# Editing a minibinder against a Sel1 repeat protein

The starting design is a 65-residue minibinder with three helices, set against a mostly helical surface of a Sel1 repeat family protein from Pseudomonadota.

Target sequence: MDILELAGYAPLKQLMESAQAGDVNAQYNLGVLYFEGKDAPQDYMEAAKWYGAAADQGDKQAQFNLGLMFYRGIGLPQNYEYAYQLFEQAANQGDERARLGMSAILTEAPPDIAAKIKSISHNQLN

Starting binder: SEVERELRRIRADFEAGRITFDEALSRANEVMRRDAEENGEVNKRLEEGPSSPEDLARARRAAEQ

Modelled complex:
Amino acid sequence: MDILELAGYAPLKQLMESAQAGDVNAQYNLGVLYFEGKDAPQDYMEAAKWYGAAADQGDKQAQFNLGLMFYRGIGLPQNYEYAYQLFEQAANQGDERARLGMSAILTEAPPDIAAKIKSISHNQLN
Amino acid sequence: SEVERELRRIRADFEAGRITFDEALSRANEVMRRDAEENGEVNKRLEEGPSSPEDLARARRAAEQ
Repeated sequence: MDILELAGYAPLKQLMESAQAGDVNAQYNLGVLYFEGKDAPQDYMEAAKWYGAAADQGDKQAQFNLGLMFYRGIGLPQNYEYAYQLFEQAANQGDERARLGMSAILTEAPPDIAAKIKSISHNQLN
Repeated sequence: SEVERELRRIRADFEAGRITFDEALSRANEVMRRDAEENGEVNKRLEEGPSSPEDLARARRAAEQ
């Protein structure tokens, strides 16, 4: 009961305070609320900001969601390089959906962008 | 695990051109949701973010209002 209610029914003010204090779950949930616009005004830039805060703390779901926003150009300029890096971070944490996203980018990106992405990843190995 | 195998199978279908990215993602999300329910885990996270065409269509309509 409590976990379900905290995830779905926390007052917006309390959620914002927890997110500002660094609670990664609160940051992720605030990102979802701004993205969906259910209990807060829809704001894709604000959603990306909060997903970014959670992603910086290593939250793989936030890394995946922010990656999707860059992949589709929602709330911020579309960017295959940023999307791939975020998907890779989530995939390194076991997110198989992120591996799907990485495959999609390598299939869809123009050859020069795909080569740039591979250069960045290869640079870390050598 | 069974979940990882099914997710890899979905990705293979996408890579083979049998399904679209959106369809593959939708199936992958369903697999993960079902697994959380079967293990008795409560998902304290809200809805998934920008994962579906419906979310994209809704985003476009909301921007017009």

The binder's first two helices gather around target L100, with binder F21 lying among target L68, Y71, L100, G101 and A104. A long loop follows, placing binder R45 by target D59, L46 on target V32 and L33, and P50 against target F35 and Y51. Helix 3 rests on target F35, Y44 and I74.

All structures and outcomes here are computed, and none has been tested experimentally. Each variant is made from, and compared with, the best design so far, called the reference.

1. Is binding stronger or weaker with F14Q? Prediction: Neither; about equal. In helix 1, phenylalanine covers target L100, S103 and A104. Glutamine keeps only L100 but hydrogen-bonds to its backbone, which may offset the lost packing. The starting design remains the reference.

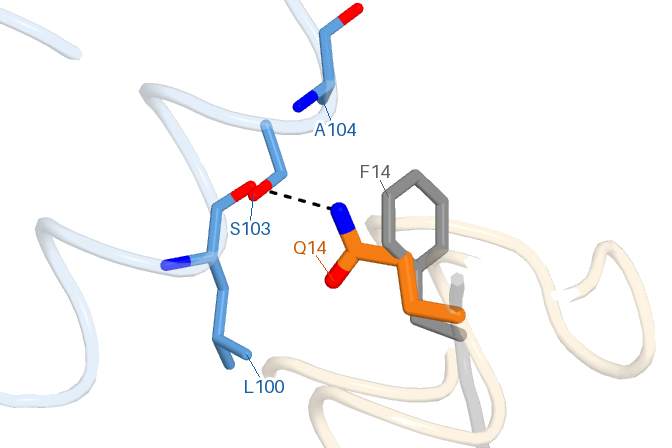
F14Q beside target L100, S103 and A104, with the old side chain gray, the new one orange and target residues blue. Here and below, any dashes link polar atoms that lie close in one sampled model; the text counts only contacts that most of the models share.

2. Is K44L/L46R likely to harm binding? Prediction: No, likely neutral. In the loop, K44 only grazes target N29, and leucine finds no steady partner. R46 still lies on target N29 and V32, though the L33 contact and the backbone hydrogen bond to N29 go. Arginine's hydrocarbon stem may partly stand in for leucine.

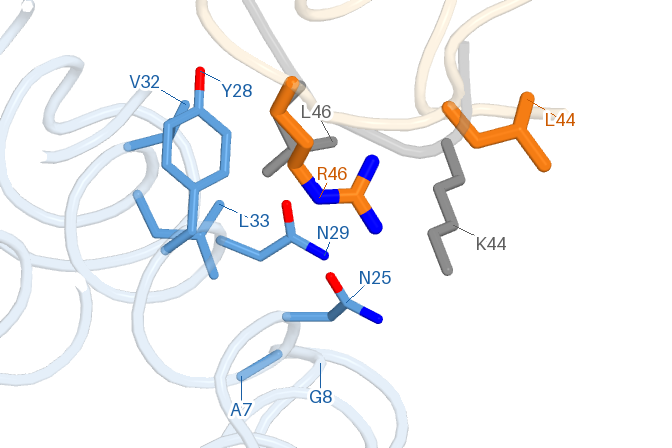
K44L/L46R near target N29, V32 and L33.

3. Is R11M/A24F/R45H/L46N an upgrade over the reference? Prediction: No, a large downgrade. The binder has no reliable placement, so its new contacts are unknown. Previously, R11 and A24 touch target L100, R45 pairs with target D59, and L46 covers a nonpolar patch. Crowding or a lost salt bridge could contribute, but no edit can be singled out.

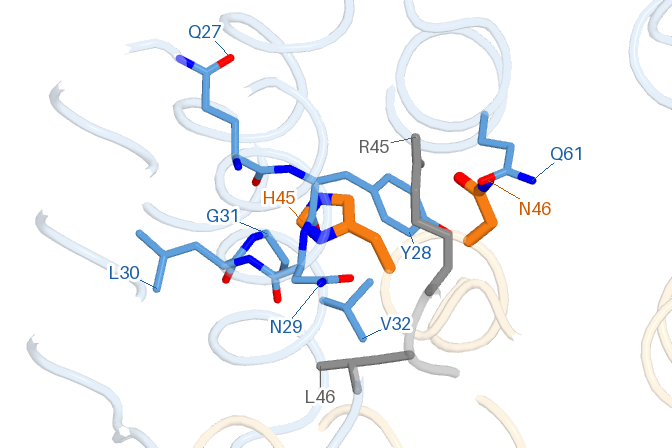
R45H/L46N laid onto the reference pose, near target Y28, N29, V32 and Q61.

4. Does L7D/R11K make binding stronger or weaker? Prediction: Much weaker. In the reference, these helix 1 residues lean on target E96, R99 and L100, while the variant's position is uncertain. Aspartate would bring a negative charge near target E96, a plausible cost, though the lysine may also matter.

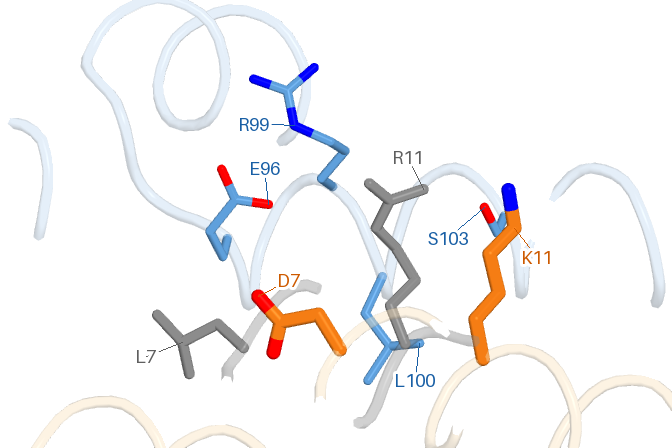
L7D/R11K with target E96, R99, L100 and S103.

5. Is F21E/L46R likely to be harmful? Prediction: Yes, very harmful. No dependable arrangement of the complex emerges. Since L46R is tolerated in variant 2, suspicion falls on F21E in helix 2, which puts a charge where a ring sits among target L68, Y71 and L100.

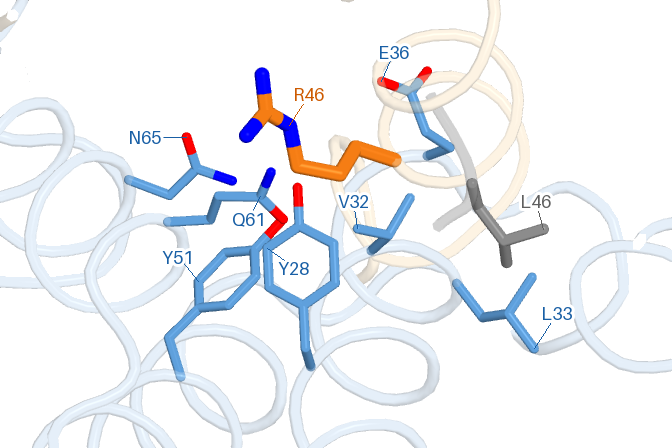
L46R laid onto the reference pose, near target Y28, V32 and L33.

6. Is R11G an upgrade for binding? Prediction: No, a downgrade. Arginine lies across target R99 and L100, whereas glycine hardly reaches L100. Binder A28 also leaves target R97, and L46 loses its backbone bond to target N29. Reduced packing and glycine's tendency to loosen helices are both reasonable explanations.

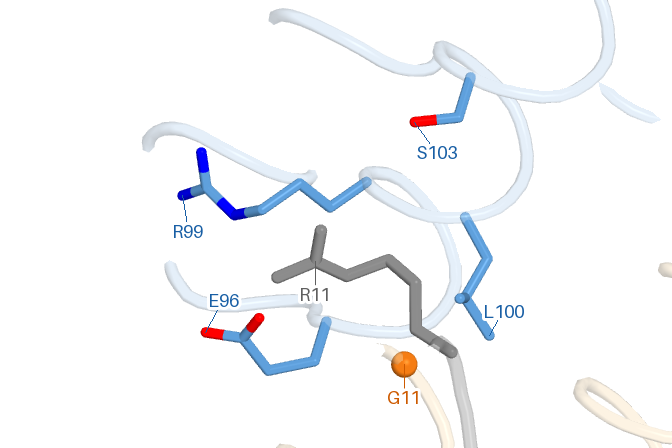
R11G with target E96, R99, L100 and S103.

7. Which describes binding with F14T/N29D/K44L/D55I, stronger or weaker? Prediction: Much weaker. The edits remove the F14 ring from target L100, alter binder N29, which hydrogen-bonds to target R97, and replace an acid near target E36. K44L appears harmless in variant 2, but without a trustworthy placement the cause stays unresolved.

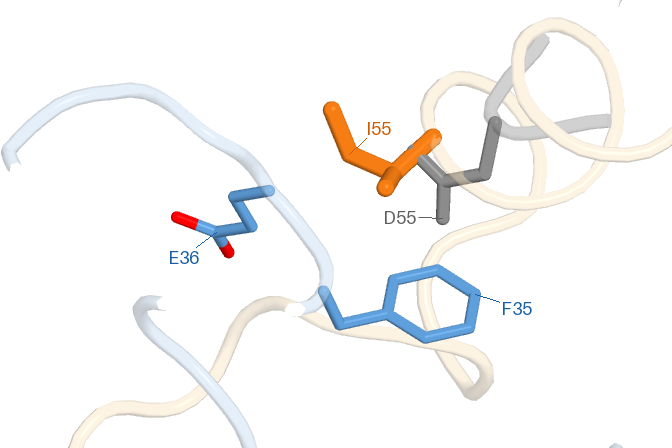
D55I beside target F35 and E36.

8. Is L7M/S52A likely to hurt binding? Prediction: No, likely neutral. Methionine rests on target E96 as leucine does, and loop position 52 has no lasting contact with either side chain. Both swaps seem conservative enough to leave the fit largely intact.

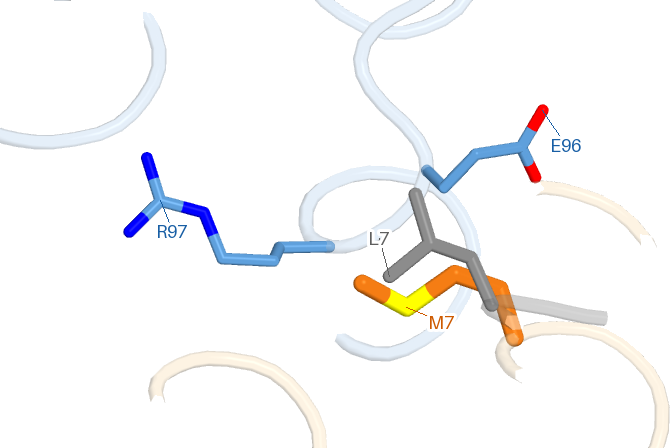
L7M beside target E96 and R97.

9. Is K44G/P50L an upgrade over the reference? Prediction: No, a sideways move. The G44 backbone hydrogen-bonds to target Y9 and N29. Leucine at 50 keeps target F35 and N65 but trades Y51 and M69 for L68. Gains and losses may cancel, and the starting design is still the reference.

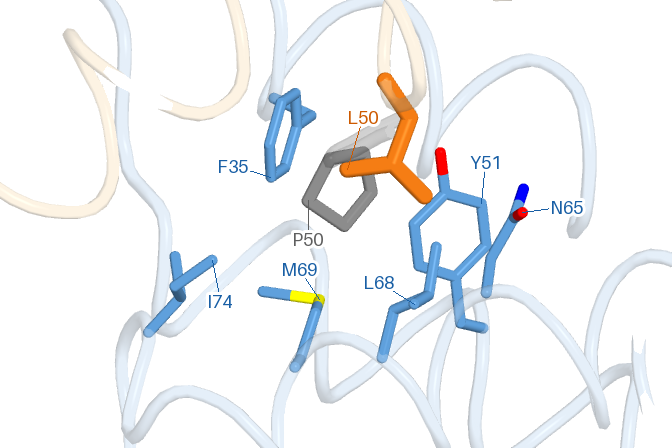
P50L among target F35, Y51, N65, L68 and M69.

10. Is binding stronger or weaker with P50A/L56M? Prediction: Stronger. A50 stays in proline's site and adds a backbone hydrogen bond to target Y51. In helix 3, L56 touches only target I74, while the longer, flexible methionine also reaches F35, L68, M69 and R72. Either change could supply the gain, and both enter the new reference.

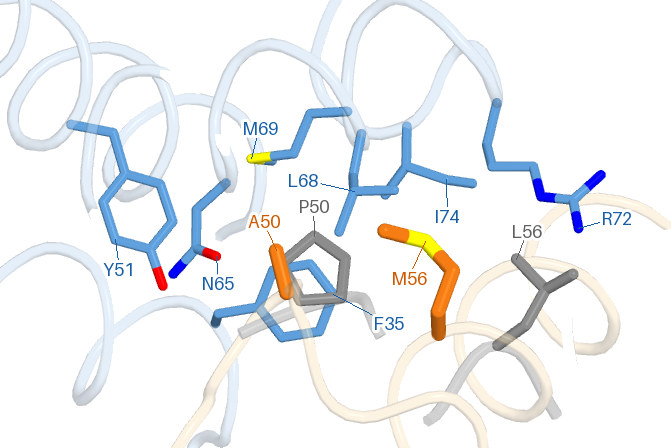
P50A/L56M with target F35, Y51, M69, R72 and I74.

11. Is A50V/A59W likely to harm binding? Prediction: Yes, likely harmful. Valine loses the bond to target Y51 and only brushes F35. In helix 3, tryptophan gives up alanine's contact with target Y44 and spreads over F35, L68, R72 and I74. The binder shifts, suggesting that the added bulk displaces the loop.

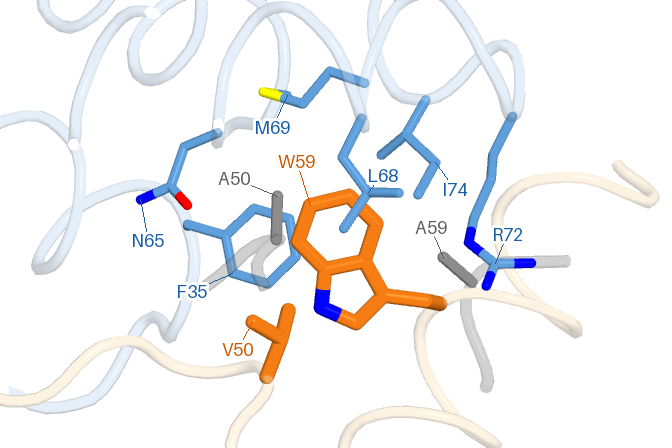
A50V/A59W near target F35, L68, R72 and I74, with the old binder laid onto the new pose.

12. Is R45K an upgrade for binding? Prediction: No, a downgrade. Lysine preserves the loop's salt bridge to target D59 and its packing on Y28, but loses the hydrogen bonds to target N25 and Q61. Charge alone seems insufficient where arginine's branched tip can serve several partners.

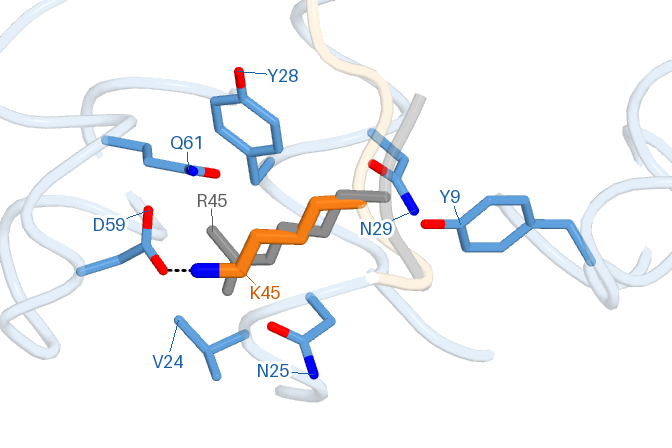
R45K with target N25, Y28, D59 and Q61.

13. Does E48G make binding stronger or weaker? Prediction: Stronger. Neither residue has much contact from this loop position, although L46 now meets target I3 and A50 settles against target Y51. Glycine may ease the loop's turn or relieve repulsion from target E36, but the contacts leave this open. E48G joins the reference.

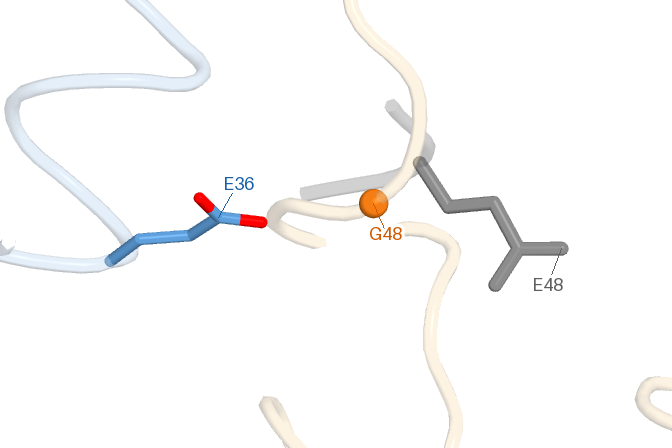
E48G near target E36.

14. Is R45M likely to be harmful? Prediction: Yes, very harmful. Methionine still lies on target Y28 but cannot reproduce arginine's polar links to target N25, Q61 and D59. Its backbone bonds to target N29, while those of binder K44 and L46 let go. Together with R45K, this suggests that both charge and hydrogen bonding matter.

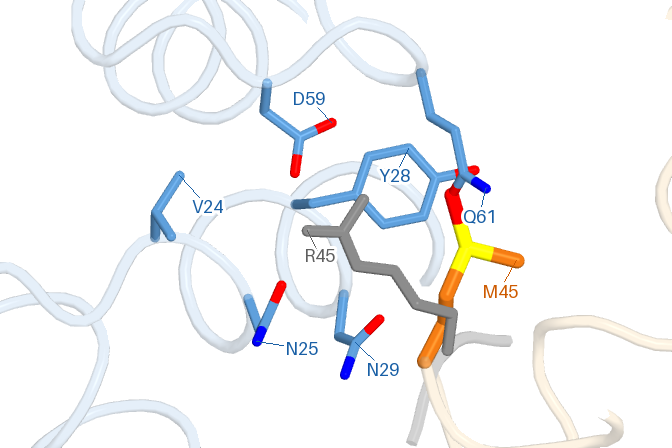
R45M with target N25, Y28, N29, D59 and Q61.

15. Is S51A an upgrade over the reference? Prediction: No, a sideways move. The loop serine rests on target F64, whereas alanine only skims that residue and its surroundings. This contact apparently contributes little, and serine stays.

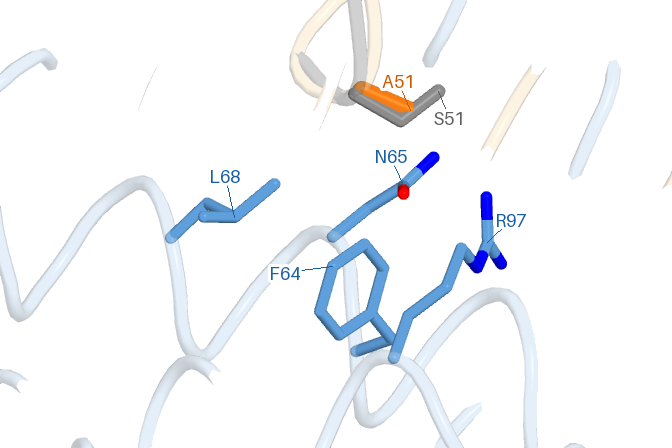
S51A near target F64, N65, L68 and R97.

16. Which describes binding with F21V/G48Y, stronger or weaker? Prediction: Much weaker. Valine makes only glancing contacts in phenylalanine's site, losing target L68, L100 and G101. Tyrosine at 48 finds no firm seat either. An underfilled pocket and the loss of a useful glycine may both contribute.

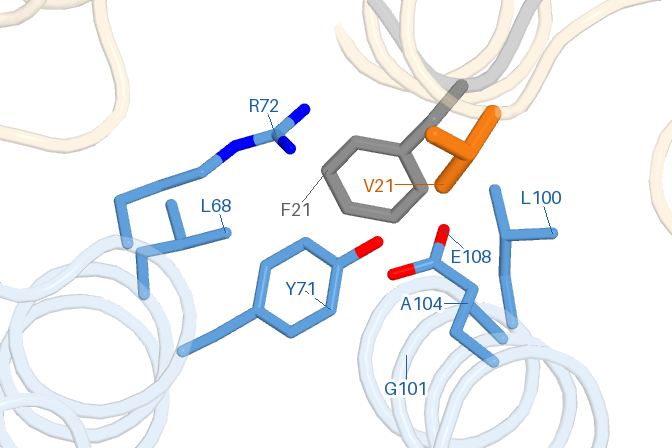
F21V among target L68, Y71, L100, G101 and A104.

17. Is N43S/K44S/D55A/R60V likely to hurt binding? Prediction: No, likely beneficial. In helix 3, A55 keeps the contact with target F35 while removing an acid near target E36, which now forms a salt bridge with binder R58. V60 retains packing on target R72 and I74 without arginine's like charge. In the loop, position 43 loses only a faint contact, and S44 keeps the backbone bond to target N29. Reduced repulsion is a plausible explanation, though no edit is isolated. All four join the reference.

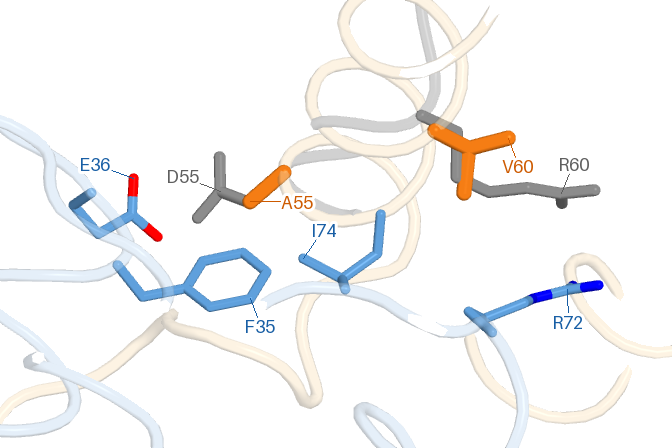
D55A/R60V with target F35, E36, R72 and I74.

18. Is L46R/A50F an upgrade for binding? Prediction: No, a large downgrade. R46 leaves target V32 and L33 for N25, Y28 and D59, the usual partners of binder R45, which loses its bond to target Q61. F50 abandons alanine's site and merely grazes target V32. Given the earlier tolerance of L46R, the ring may be forcing the loop out of place.

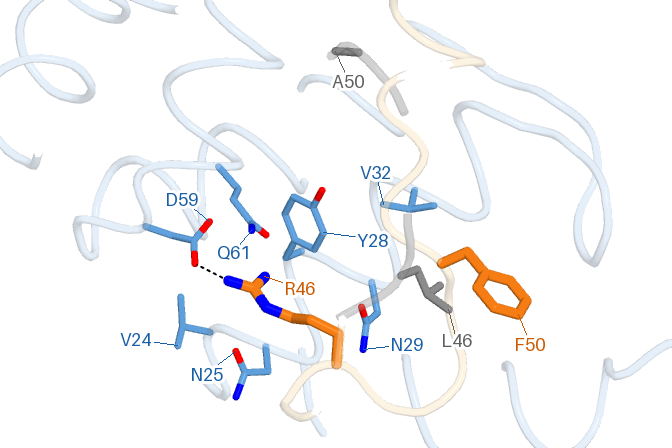
L46R/A50F near target N25, Y28, V32 and D59, with the old binder laid onto the new pose.

19. Is binding stronger or weaker with F21L/S51H? Prediction: Much weaker. Leucine keeps target Y71, L100 and A104 but misses L68 and G101. Histidine leaves serine's place at target F64 to lie on V32 and F35 and hydrogen-bond to E36 and Y51. Poorer filling at 21, a rearranged loop or both could outweigh those new bonds.

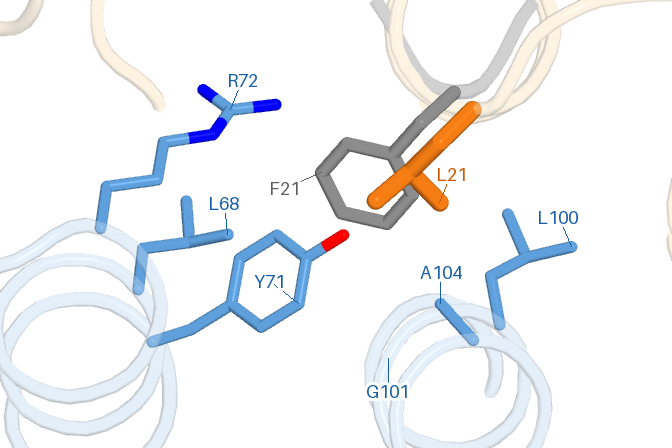
F21L among target L68, Y71, L100, G101 and A104.

The best design is variant 17, which carries N43S/K44S/E48G/P50A/D55A/L56M/R60V. It is predicted to bind far better than the start, and its interface is modelled with confidence.

Final binder: SEVERELRRIRADFEAGRITFDEALSRANEVMRRDAEENGEVSSRLEGGASSPEAMARAVRAAEQ

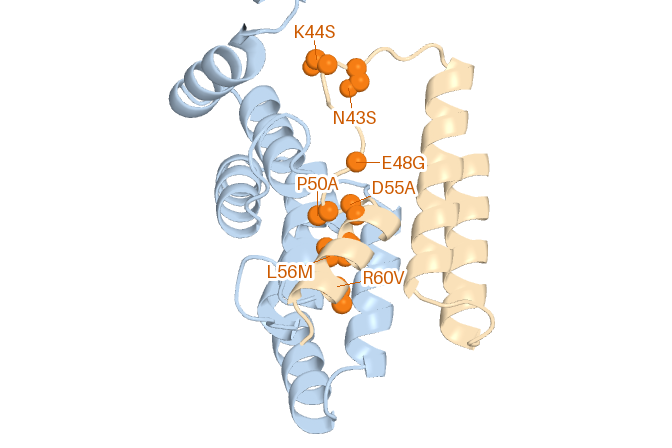
The final complex, with the target pale blue, the binder pale orange and side chains that differ from the start as orange spheres.

## What this target wants from a binder

On the first two helices, the predictions favor a large aromatic residue at binder position 21, between target L68, Y71 and L100. Every variant replacing F21 fares much worse, although each carries a second edit. They also favor arginine at 11 and a nonpolar residue at 7, while 14 accepts glutamine.

In the loop, the clearest preference is arginine at 45, engaging target N25, D59 and Q61. Glycine is favored over glutamate at 48. Alanine suits 50 in the best design, but size alone is no rule there: a leucine variant holds level, while those with valine or phenylalanine fall back, each alongside another edit.

On helix 3, the favored combination has methionine at 56 spanning target F35, M69 and I74, with small, uncharged residues at 55, 59 and 60. The predictions argue against like charges near target E36, R72 and possibly E96, and against extra bulk that gains local contacts while moving the loop from its seat.